Designing a nanobody against nitrogen regulatory protein P-II

The target was nitrogen regulatory protein P-II from Gammaproteobacteria. Its site was a largely helical surface, rich in lysine and arginine but also carrying glutamates and some hydrophobic side chains.

Target sequence: MVELYPEKLLSIITNDSMQERLECMFKKYGVSGFTIIQASGEGSSGMASEMSGFDGNILVKVIVPESQLQVLLESVERKLRKGYHLTVFVSDVQVITPEKFNKKSR

Starting nanobody (VHH) sequence: QVQLVESGGGLVQAGGSLRLSCAASGFTLSSAYVRWYRQAPGKEREWVAAIDMSDGITYYADSVKGRFTISRDNAKNTVYLQMNSLKPEDTAVYYCNVDSDPDDPNAPDYWGQGTQVTVSA

The two are predicted to dock like this:
């Protein structure tokens, strides 16, 4: 049986102008394994109406252990308090690569 | 010359209370994120609680929620961790961590030397 390893998935939907700021956040907290999906027909549905006009949207996904998730959530919450428009949610996931989380690097 | 000094650790029986202090000198905590971590022998360091010094918003690990309270005293440039209803599994060295600018990826964070908390059964 293939072993599965529990982790947390942090998902952030926001305007593409936030991409550099989120990448800086990931760098600050040592997160190197993230995926950014650019606004296409699939990732930009109703979100564009909130931003008014032609700005693209991004969906950012990062898989981290729970201990690292907490500092990221603090940072995201601080951005929300400063007025940045972010939709943030957390999912429980299971990954196929046990101790070697393939999105983490040393 | 930045310094963080933790204090208030010690030996206490289960069910007892301790108050830890993290006093900063050489800079002002007013915009920092201050976090408490703990590390038991042979275990990885774990996050315990956090406070955003700019607005006083606090966060707690589930294992301590309802028992521990993080607070600040801006006049004394100090953060406290009030630990009530202590359990043997709370035994650890407690460290104060200060993120001097949570919005700057290059801003340094600072660690105190740690203070030992031992909870006997």
């Amino acid at each position: 049986m293939v072993e599965l390893y529990p982790e947390k998935l942090l998902s952030i939907i926001t305007n593409d102008s936030m991409q550099e700021r989120l990448e800086c956040m990931f760098k600050k907290y040592g997160v190197s394994g993230f995926t950014i999906i650019q606004a296409s027909g699939e990732g930009s549905s109703g979100m564009a109406s909130e931003m008014s006009g032609f700005d693209g949207n991004i969906l950012v996904k990062v898989i981290v252990p729970e201990s690292q998730l907490q500092v990221l959530l603090e940072s995201v919450e601080r951005k929300l308090r400063k007025g940045y428009h972010l939709t943030v949610f957390v999912s429980d996931v299971q990954v196929i690569t046990p101790e070697k989380f393939n999105k983490k690097s040393r | 010359q930045v310094q963080l000094v933790e204090s208030g650790g010690g030996l206490v029986q289960a069910g007892g209370s301790l108050r830890l202090s993290c006093a900063a000198s050489g800079f002002t905590l007013s915009s920092a994120y201050v976090r408490w971590y703990r590390q038991a022998p042979g275990k990885e360091r774990e996050w315990v609680a956090a406070i955003d010094m700019s607005d006083g918003i606090t966060y707690y690990a589930d294992s301590v929620k309802g028992r521990f309270t993080i607070s600040r005293d801006n006049a004394k440039n100090t953060v406290y961790l009030q630990m009530n209803s202590l359990k043997p599994e709370d035994t650890a060295v407690y460290y104060c961590n200060v993120d001097s600018d949570p919005d700057d990826p290059n801003a340094p964070d600072y660690w105190g030397q740690g203070t030992q908390v031992t909870v006997s059964a």

All structures and outcomes here were computed, and no affinity was measured. Residues were numbered sequentially along each chain, without an antibody scheme.

In the starting model, the binder's CDR1 and CDR2 loops gathered around target Glu74, Arg78 and Arg81, while its acidic CDR3 reached target Lys28, Tyr29 and Lys82. Each trial mutated the current lead, initially the starting nanobody. Residues below belong to the binder unless marked as the target's.

Trial 1. When glutamate was put in place of Asp52 and serine in place of Ala107, predicted contact with the target weakened. Asp52 had formed salt bridges with target Arg78 and Arg81, while Ala107 had only grazed target Lys28. Glutamate kept the charge but added length, which may have spoiled the fit. The variant could not be placed reliably, however, and neither mutation was kept.

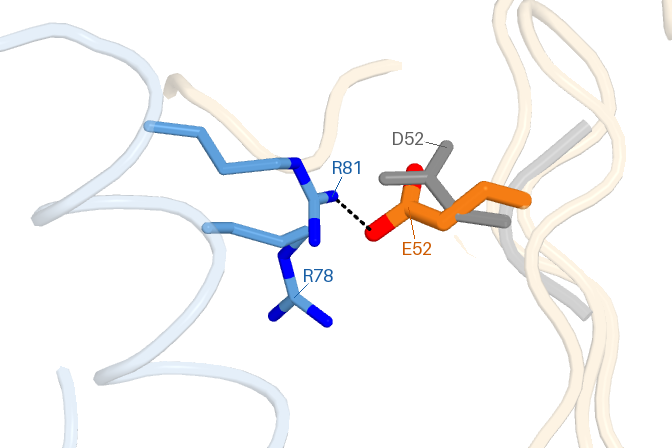
Glutamate in place of Asp52 beside target Arg78 and Arg81, with the old side chain gray, the new one orange and target residues blue. In every panel, a dashed line is a polar contact in that particular model; only those that persist from model to model count as bonds in the text.

Trial 2. Here isoleucine in place of Tyr33, aspartate in place of Pro102 and leucine in place of Pro105 kept predicted binding about steady. Ile33 still rested against target Arg78 but lacked the tyrosine's hydrogen bonds to target Arg81 and the Glu74 backbone. Asp102 exchanged proline's packing against target Arg78 for a hydrogen bond to target Ser75 and a salt bridge with target Lys79. Leu105 lay against target Cys24 and Lys27 instead of Cys24 and Lys28, and Asp103 lost its bridge to target Arg78. Gains and losses apparently cancelled, and the current lead stayed.

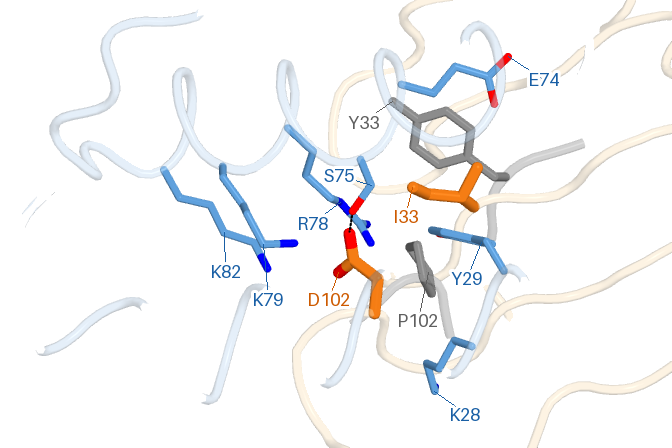
Aspartate in place of Pro102 and isoleucine in place of Tyr33, with target Glu74, Ser75, Arg78 and Lys79.

Trial 3. Given glutamine in place of Tyr33, tyrosine in place of Asp55 and asparagine in place of Tyr59, the nanobody was predicted to bind less readily. The original residues had all made polar contacts with target Arg81, and the tyrosines had also leaned on target Glu74. Disturbing that network at once may have been too costly, though no dependable model showed the new contacts. The set was dropped.

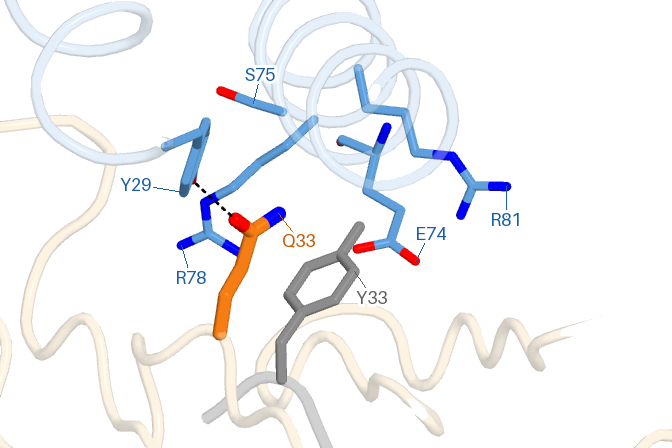
Glutamine in place of Tyr33, with target Glu74, Arg78 and Arg81.

Trial 4. When aspartate went in place of Ile57, arginine in place of Tyr59 and isoleucine in place of Pro105, modelled binding weakened. Ile57 had lain against target Arg81, Tyr59 had hydrogen-bonded to target Glu77 and Arg81, and Pro105 had touched target Cys24 and Lys28. Arg59 might have repelled target Arg81, but the variant's position was uncertain. The current lead was unchanged.

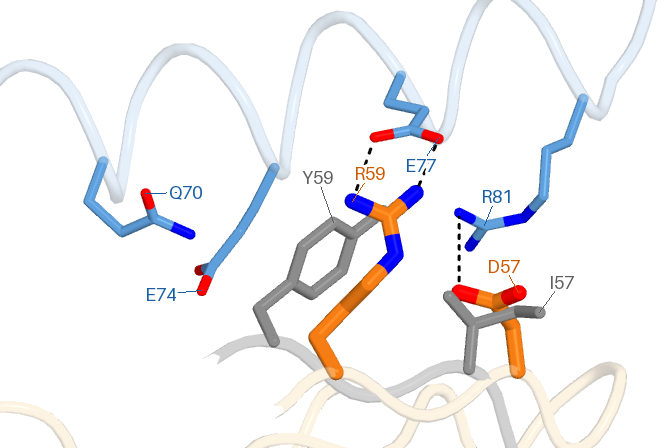
Arginine in place of Tyr59 and aspartate in place of Ile57, with target Glu74, Glu77 and Arg81.

Trial 5. Here histidine in place of Asp52 and phenylalanine in place of Met53 lowered predicted binding. The pair removed the charge facing target Arg78 and Arg81 and added a ring where methionine had made no lasting contact. With no trustworthy complex to inspect, the cost could not be assigned to either mutation, and both were discarded.

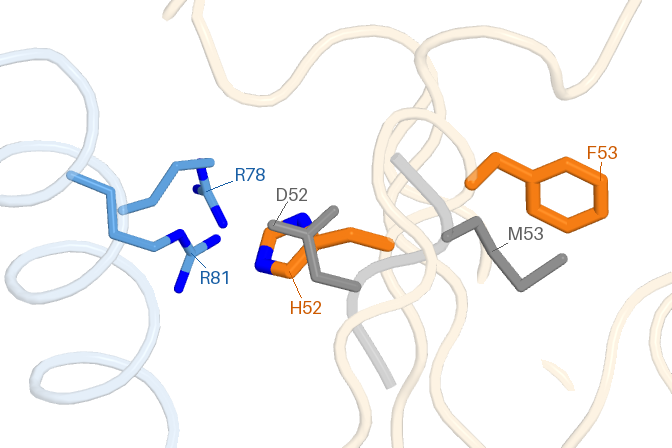
Histidine in place of Asp52 and phenylalanine in place of Met53, with target Arg78 and Arg81.

Trial 6. Carrying leucine in place of Asp52 and aspartate in place of Pro102, the nanobody was expected to bind less readily. No clear binding orientation emerged. Asp102 had been tolerated among the mutations of trial 2, so suspicion fell more on leucine, which could offer target Arg78 and Arg81 neither a charge nor a side-chain hydrogen bond. The pair was not kept.

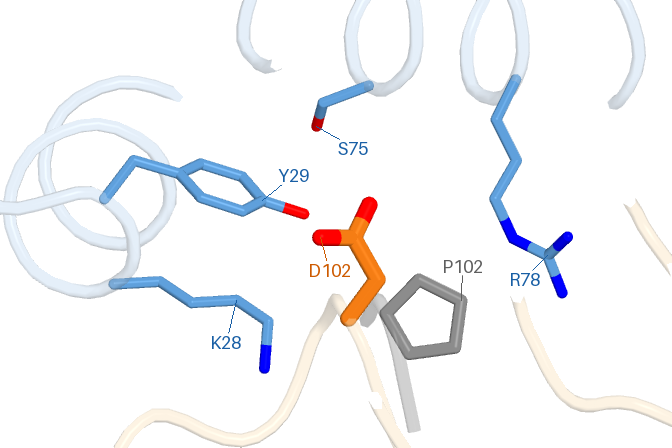
Aspartate in place of Pro102, laid onto the earlier design's pose, with target Lys28, Tyr29, Ser75 and Arg78.

Trial 7. When arginine was put in place of both Asp52 and Ile57, computed binding weakened. The old side chains had paired with target Arg78 and Arg81 and pressed against Arg81, respectively. Repulsion between binder and target arginines was a plausible cause, although the new arrangement was unresolved. The current lead stood.

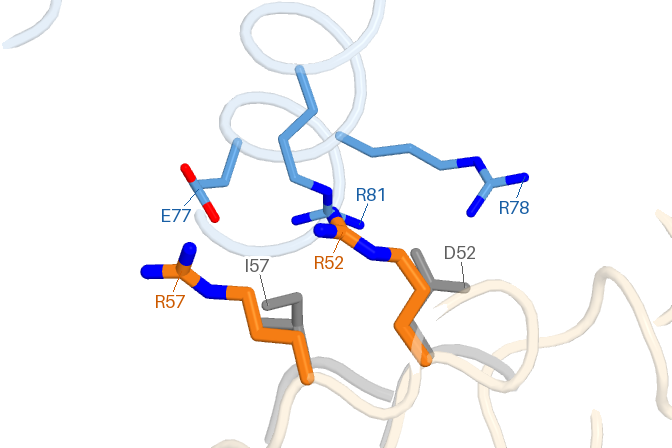
Arginine in place of Asp52 and Ile57, laid onto the earlier design's pose, with target Glu77, Arg78 and Arg81.

Trial 8. Here serine in place of Ile57, isoleucine in place of Thr58 and aspartate in place of Pro102 lowered modelled binding. Ile57 and Pro102 had offered nonpolar surfaces to target Arg81 and Arg78, respectively, whereas Thr58 had no consistent partner. A small, polar serine may have covered target Arg81 poorly, but the variant lacked a convincing placement and was set aside.

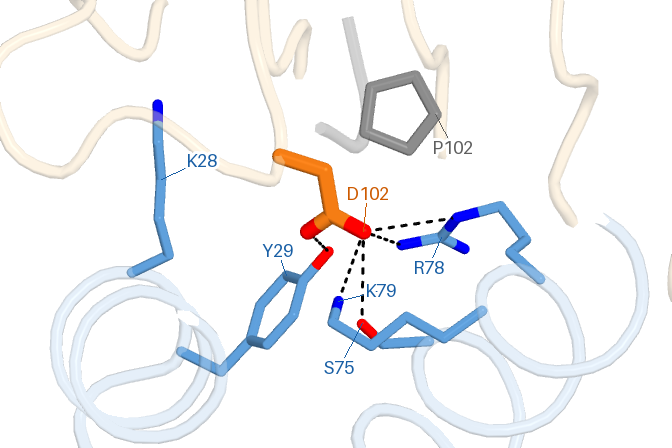
Aspartate in place of Pro102, with target Ser75, Arg78 and Lys79.

Trial 9. With tryptophan in place of Tyr33, glycine in place of Pro102 and isoleucine in place of Asp104, the nanobody was predicted to bind less readily. Tyr33 and Pro102 had sat against target Arg78, and Asp104 had made a backbone hydrogen bond to target Lys28. Tryptophan may have crowded the site and glycine loosened CDR3, but no reliable structure supported either idea. None was retained.

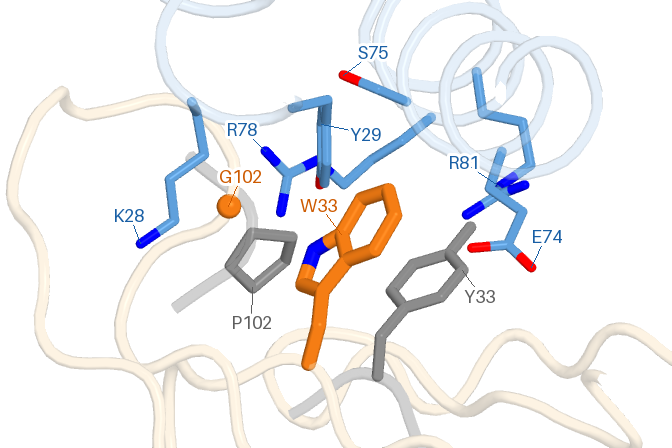
Tryptophan in place of Tyr33 and glycine in place of Pro102, with target Lys28, Glu74, Arg78 and Arg81.

Trial 10. When glutamine went in place of Ser54, asparagine in place of Asp55 and tryptophan in place of Tyr59, predicted contact weakened. Ser54 had only brushed target Arg78. The likelier costs were the charge of Asp55, which had paired with target Arg81, and the hydroxyl of Tyr59, suited to hydrogen bonding with target Glu77 and Arg81. The new contacts remained uncertain, and the current lead stayed.

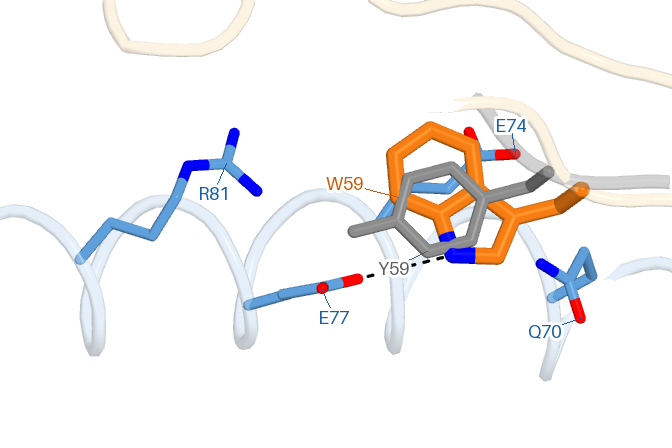
Tryptophan in place of Tyr59, with target Gln70, Glu74, Glu77 and Arg81.

Trial 11. Here tyrosine in place of Asp101 and glutamate in place of Asp103 raised predicted binding greatly. Tyr101 preserved the backbone hydrogen bond to target Lys28. Glu103 formed a salt bridge with target Lys79, where aspartate had engaged target Arg78 and Lys82. Elsewhere, Trp47 gained a hydrogen bond to target Glu74, Pro105 met target Lys27, and Ala107 gained a backbone hydrogen bond to target Lys28, while Pro102 left target Arg78. The pair may have reseated CDR3, though neither mutation was tested alone. This variant became the current lead.

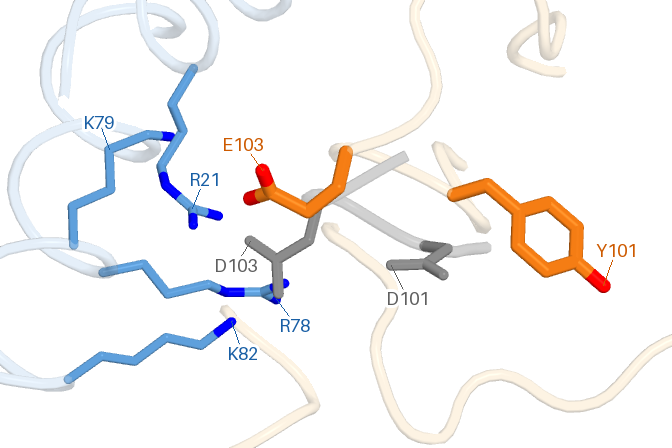
Glutamate in place of Asp103 and tyrosine in place of Asp101, with target Arg78, Lys79 and Lys82.

Trial 12. Given histidine in place of Asp52, aspartate in place of Glu103 and glutamate in place of Asp104, the nanobody was expected to bind far less readily. The mutations removed the acid facing target Arg78 and Arg81, shortened the one reaching target Lys79 and lengthened the one beside target Lys28. CDR3 kept its charge, so side-chain length may have mattered there, but His52 confounded that reading. No credible complex was obtained, and the set was dropped.

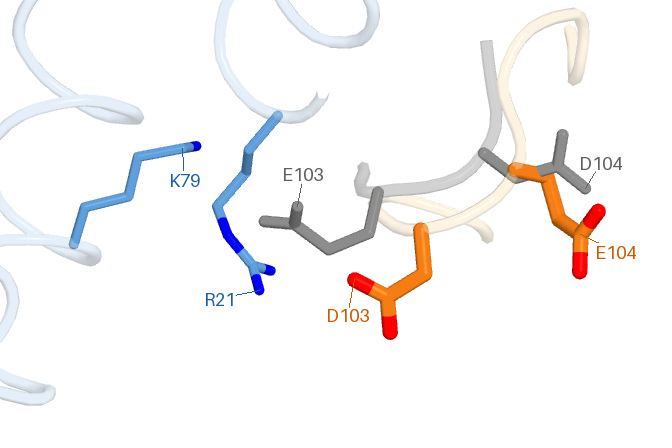
Aspartate in place of Glu103 and glutamate in place of Asp104, laid onto the earlier design's pose, with target Arg21 and Lys79.

Trial 13. When serine was put in place of Ala32, threonine in place of Ser54 and glycine in place of Asp104, modelled binding weakened sharply. Ala32 and Asp104 had made backbone hydrogen bonds to target Arg78 and Lys28, respectively, and Ser54 had been marginal. Such contacts did not readily explain the loss, although glycine might have made CDR3 too flexible. The variant had no well-defined position and was not kept.

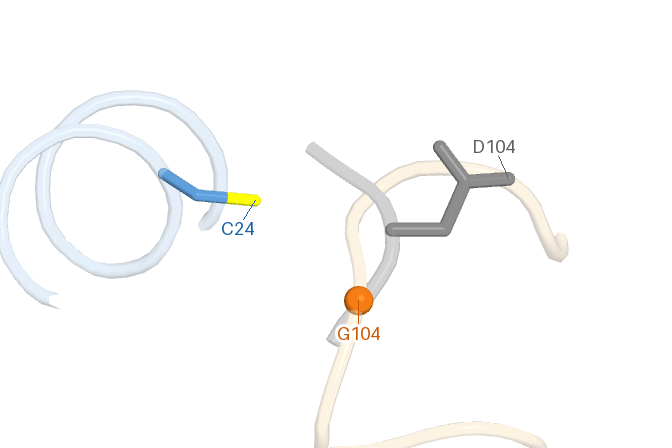
Glycine in place of Asp104, with target Cys24.

Trial 14. Here alanine in place of Tyr33, valine in place of Ile57 and isoleucine in place of Thr58 raised computed binding. Tyr33 had packed against and hydrogen-bonded to target Glu74 and Arg78, whereas alanine scarcely reached Arg78. Val57 maintained the packing against target Arg81, and position 58 still had no regular partner. Arg35 settled against target Glu74, Glu103 against target Arg78, and Pro102 gained a backbone hydrogen bond to target Tyr29, while Ser31 lost its own to target Arg78. Removing the ring perhaps let neighbours fit more closely. All three mutations entered the current lead.

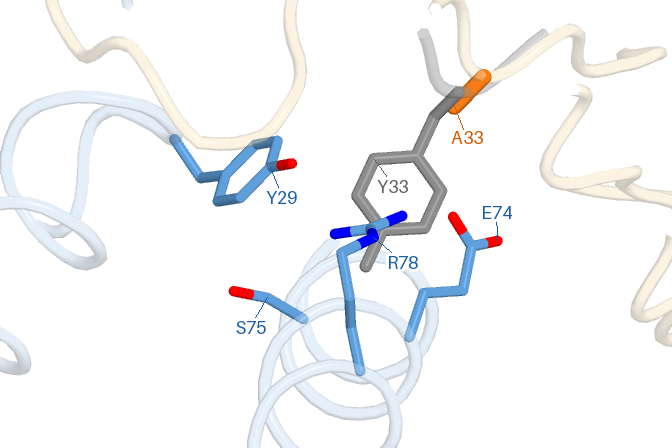
Alanine in place of Tyr33, with target Tyr29, Glu74, Ser75 and Arg78.

Trial 15. Carrying proline in place of Glu103 and serine in place of Asn106, the nanobody was predicted to bind far less readily. Glu103 had by then formed salt bridges with target Arg78 and Lys79, and Asn106 had hydrogen-bonded to target Lys27. Proline removed the charge and restricted the backbone, and serine shortened the reach, any of which could have hurt. The complex could not be modelled with confidence, and the current lead stood.

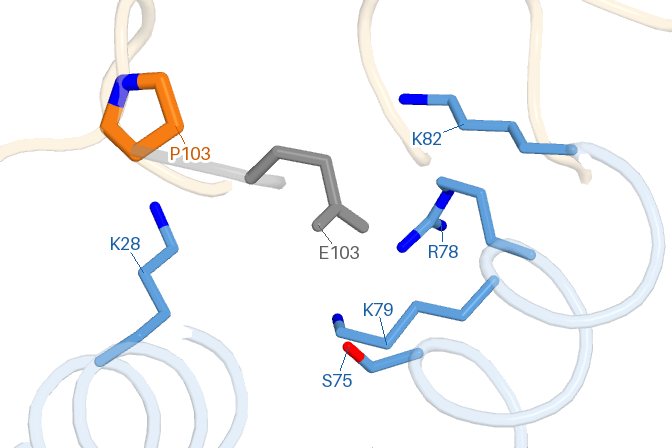
Proline in place of Glu103, laid onto the earlier design's pose, with target Arg78, Lys79 and Lys82.

Trial 16. When histidine went in place of Asp52, glutamate in place of Ser100 and isoleucine in place of Asp109, predicted contact strengthened. His52 traded salt bridges with target Arg78 and Arg81 for hydrogen bonds to target Glu74 and Arg78, and also lay against that arginine. Asp109 had hardly met target Arg106, but Ile109 nestled against target Lys28, Tyr29 and Arg106. Position 100 still made no stable contact. Asp55 switched from target Arg81 to Arg78, Glu103 paired with target Lys82, and Trp47 reached target Ser67, while the hydrogen bonds from Tyr59 to target Arg81 and from Pro102 to target Tyr29 were lost. Since His52 had also appeared in trials 5 and 12, its effect probably depended on its surroundings or was offset by Ile109. All three mutations were kept.

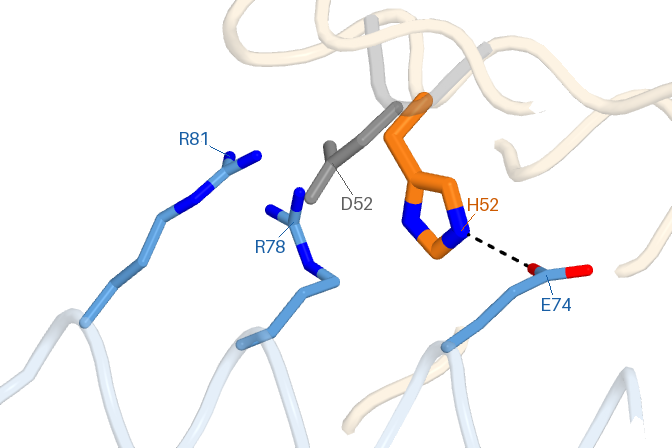
Histidine in place of Asp52, with target Glu74, Arg78 and Arg81.

The trial 16 variant was the best overall, with predicted binding far better than at the start. It combined the mutations of trials 11, 14 and 16: Ala33, His52, Val57, Ile58, Glu100, Tyr101, Glu103 and Ile109. Its interface was modelled with confidence.

Final sequence: QVQLVESGGGLVQAGGSLRLSCAASGFTLSSAAVRWYRQAPGKEREWVAAIHMSDGVIYYADSVKGRFTISRDNAKNTVYLQMNSLKPEDTAVYYCNVDEYPEDPNAPIYWGQGTQVTVSA

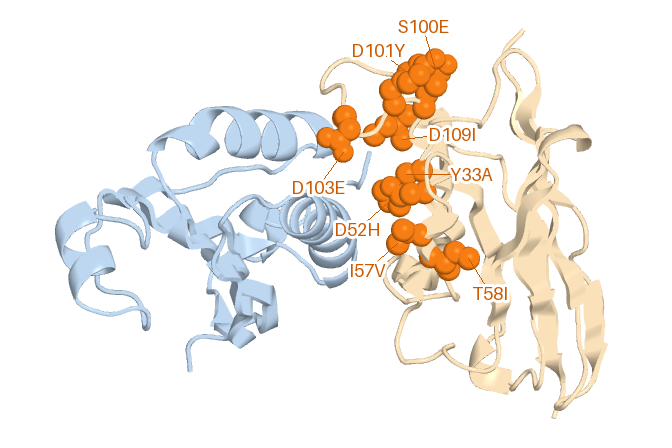
The whole final complex, with the target pale blue, the binder pale orange and side chains that differ from the start as orange spheres.

Overall, the predictions favored a binder that surrounded target Glu74 with a positive charge and hydrogen-bonding rings (Arg35, Trp47 and His52), with Tyr59 reaching target Glu77. Acids served the basic residues: Asp55 for target Arg78, Asp99 for target Lys28 and Glu103 for target Lys79 or Lys82. Nonpolar side chains supplied packing, with valine or isoleucine at 57 against target Arg81, Pro105 against target Cys24, and Ile109 against target Lys28, Tyr29 and Arg106. Tyr101 and Asp104 held target Lys28 through backbone hydrogen bonds, and a small residue sufficed at 33.

The predictions disfavored variants with glutamate, leucine or arginine at 52, polar or charged residues at 57, proline at 103, or replacements for Asp55, Tyr59 or Asp104. Because every trial combined mutations, these preferences remained inferences about individual positions.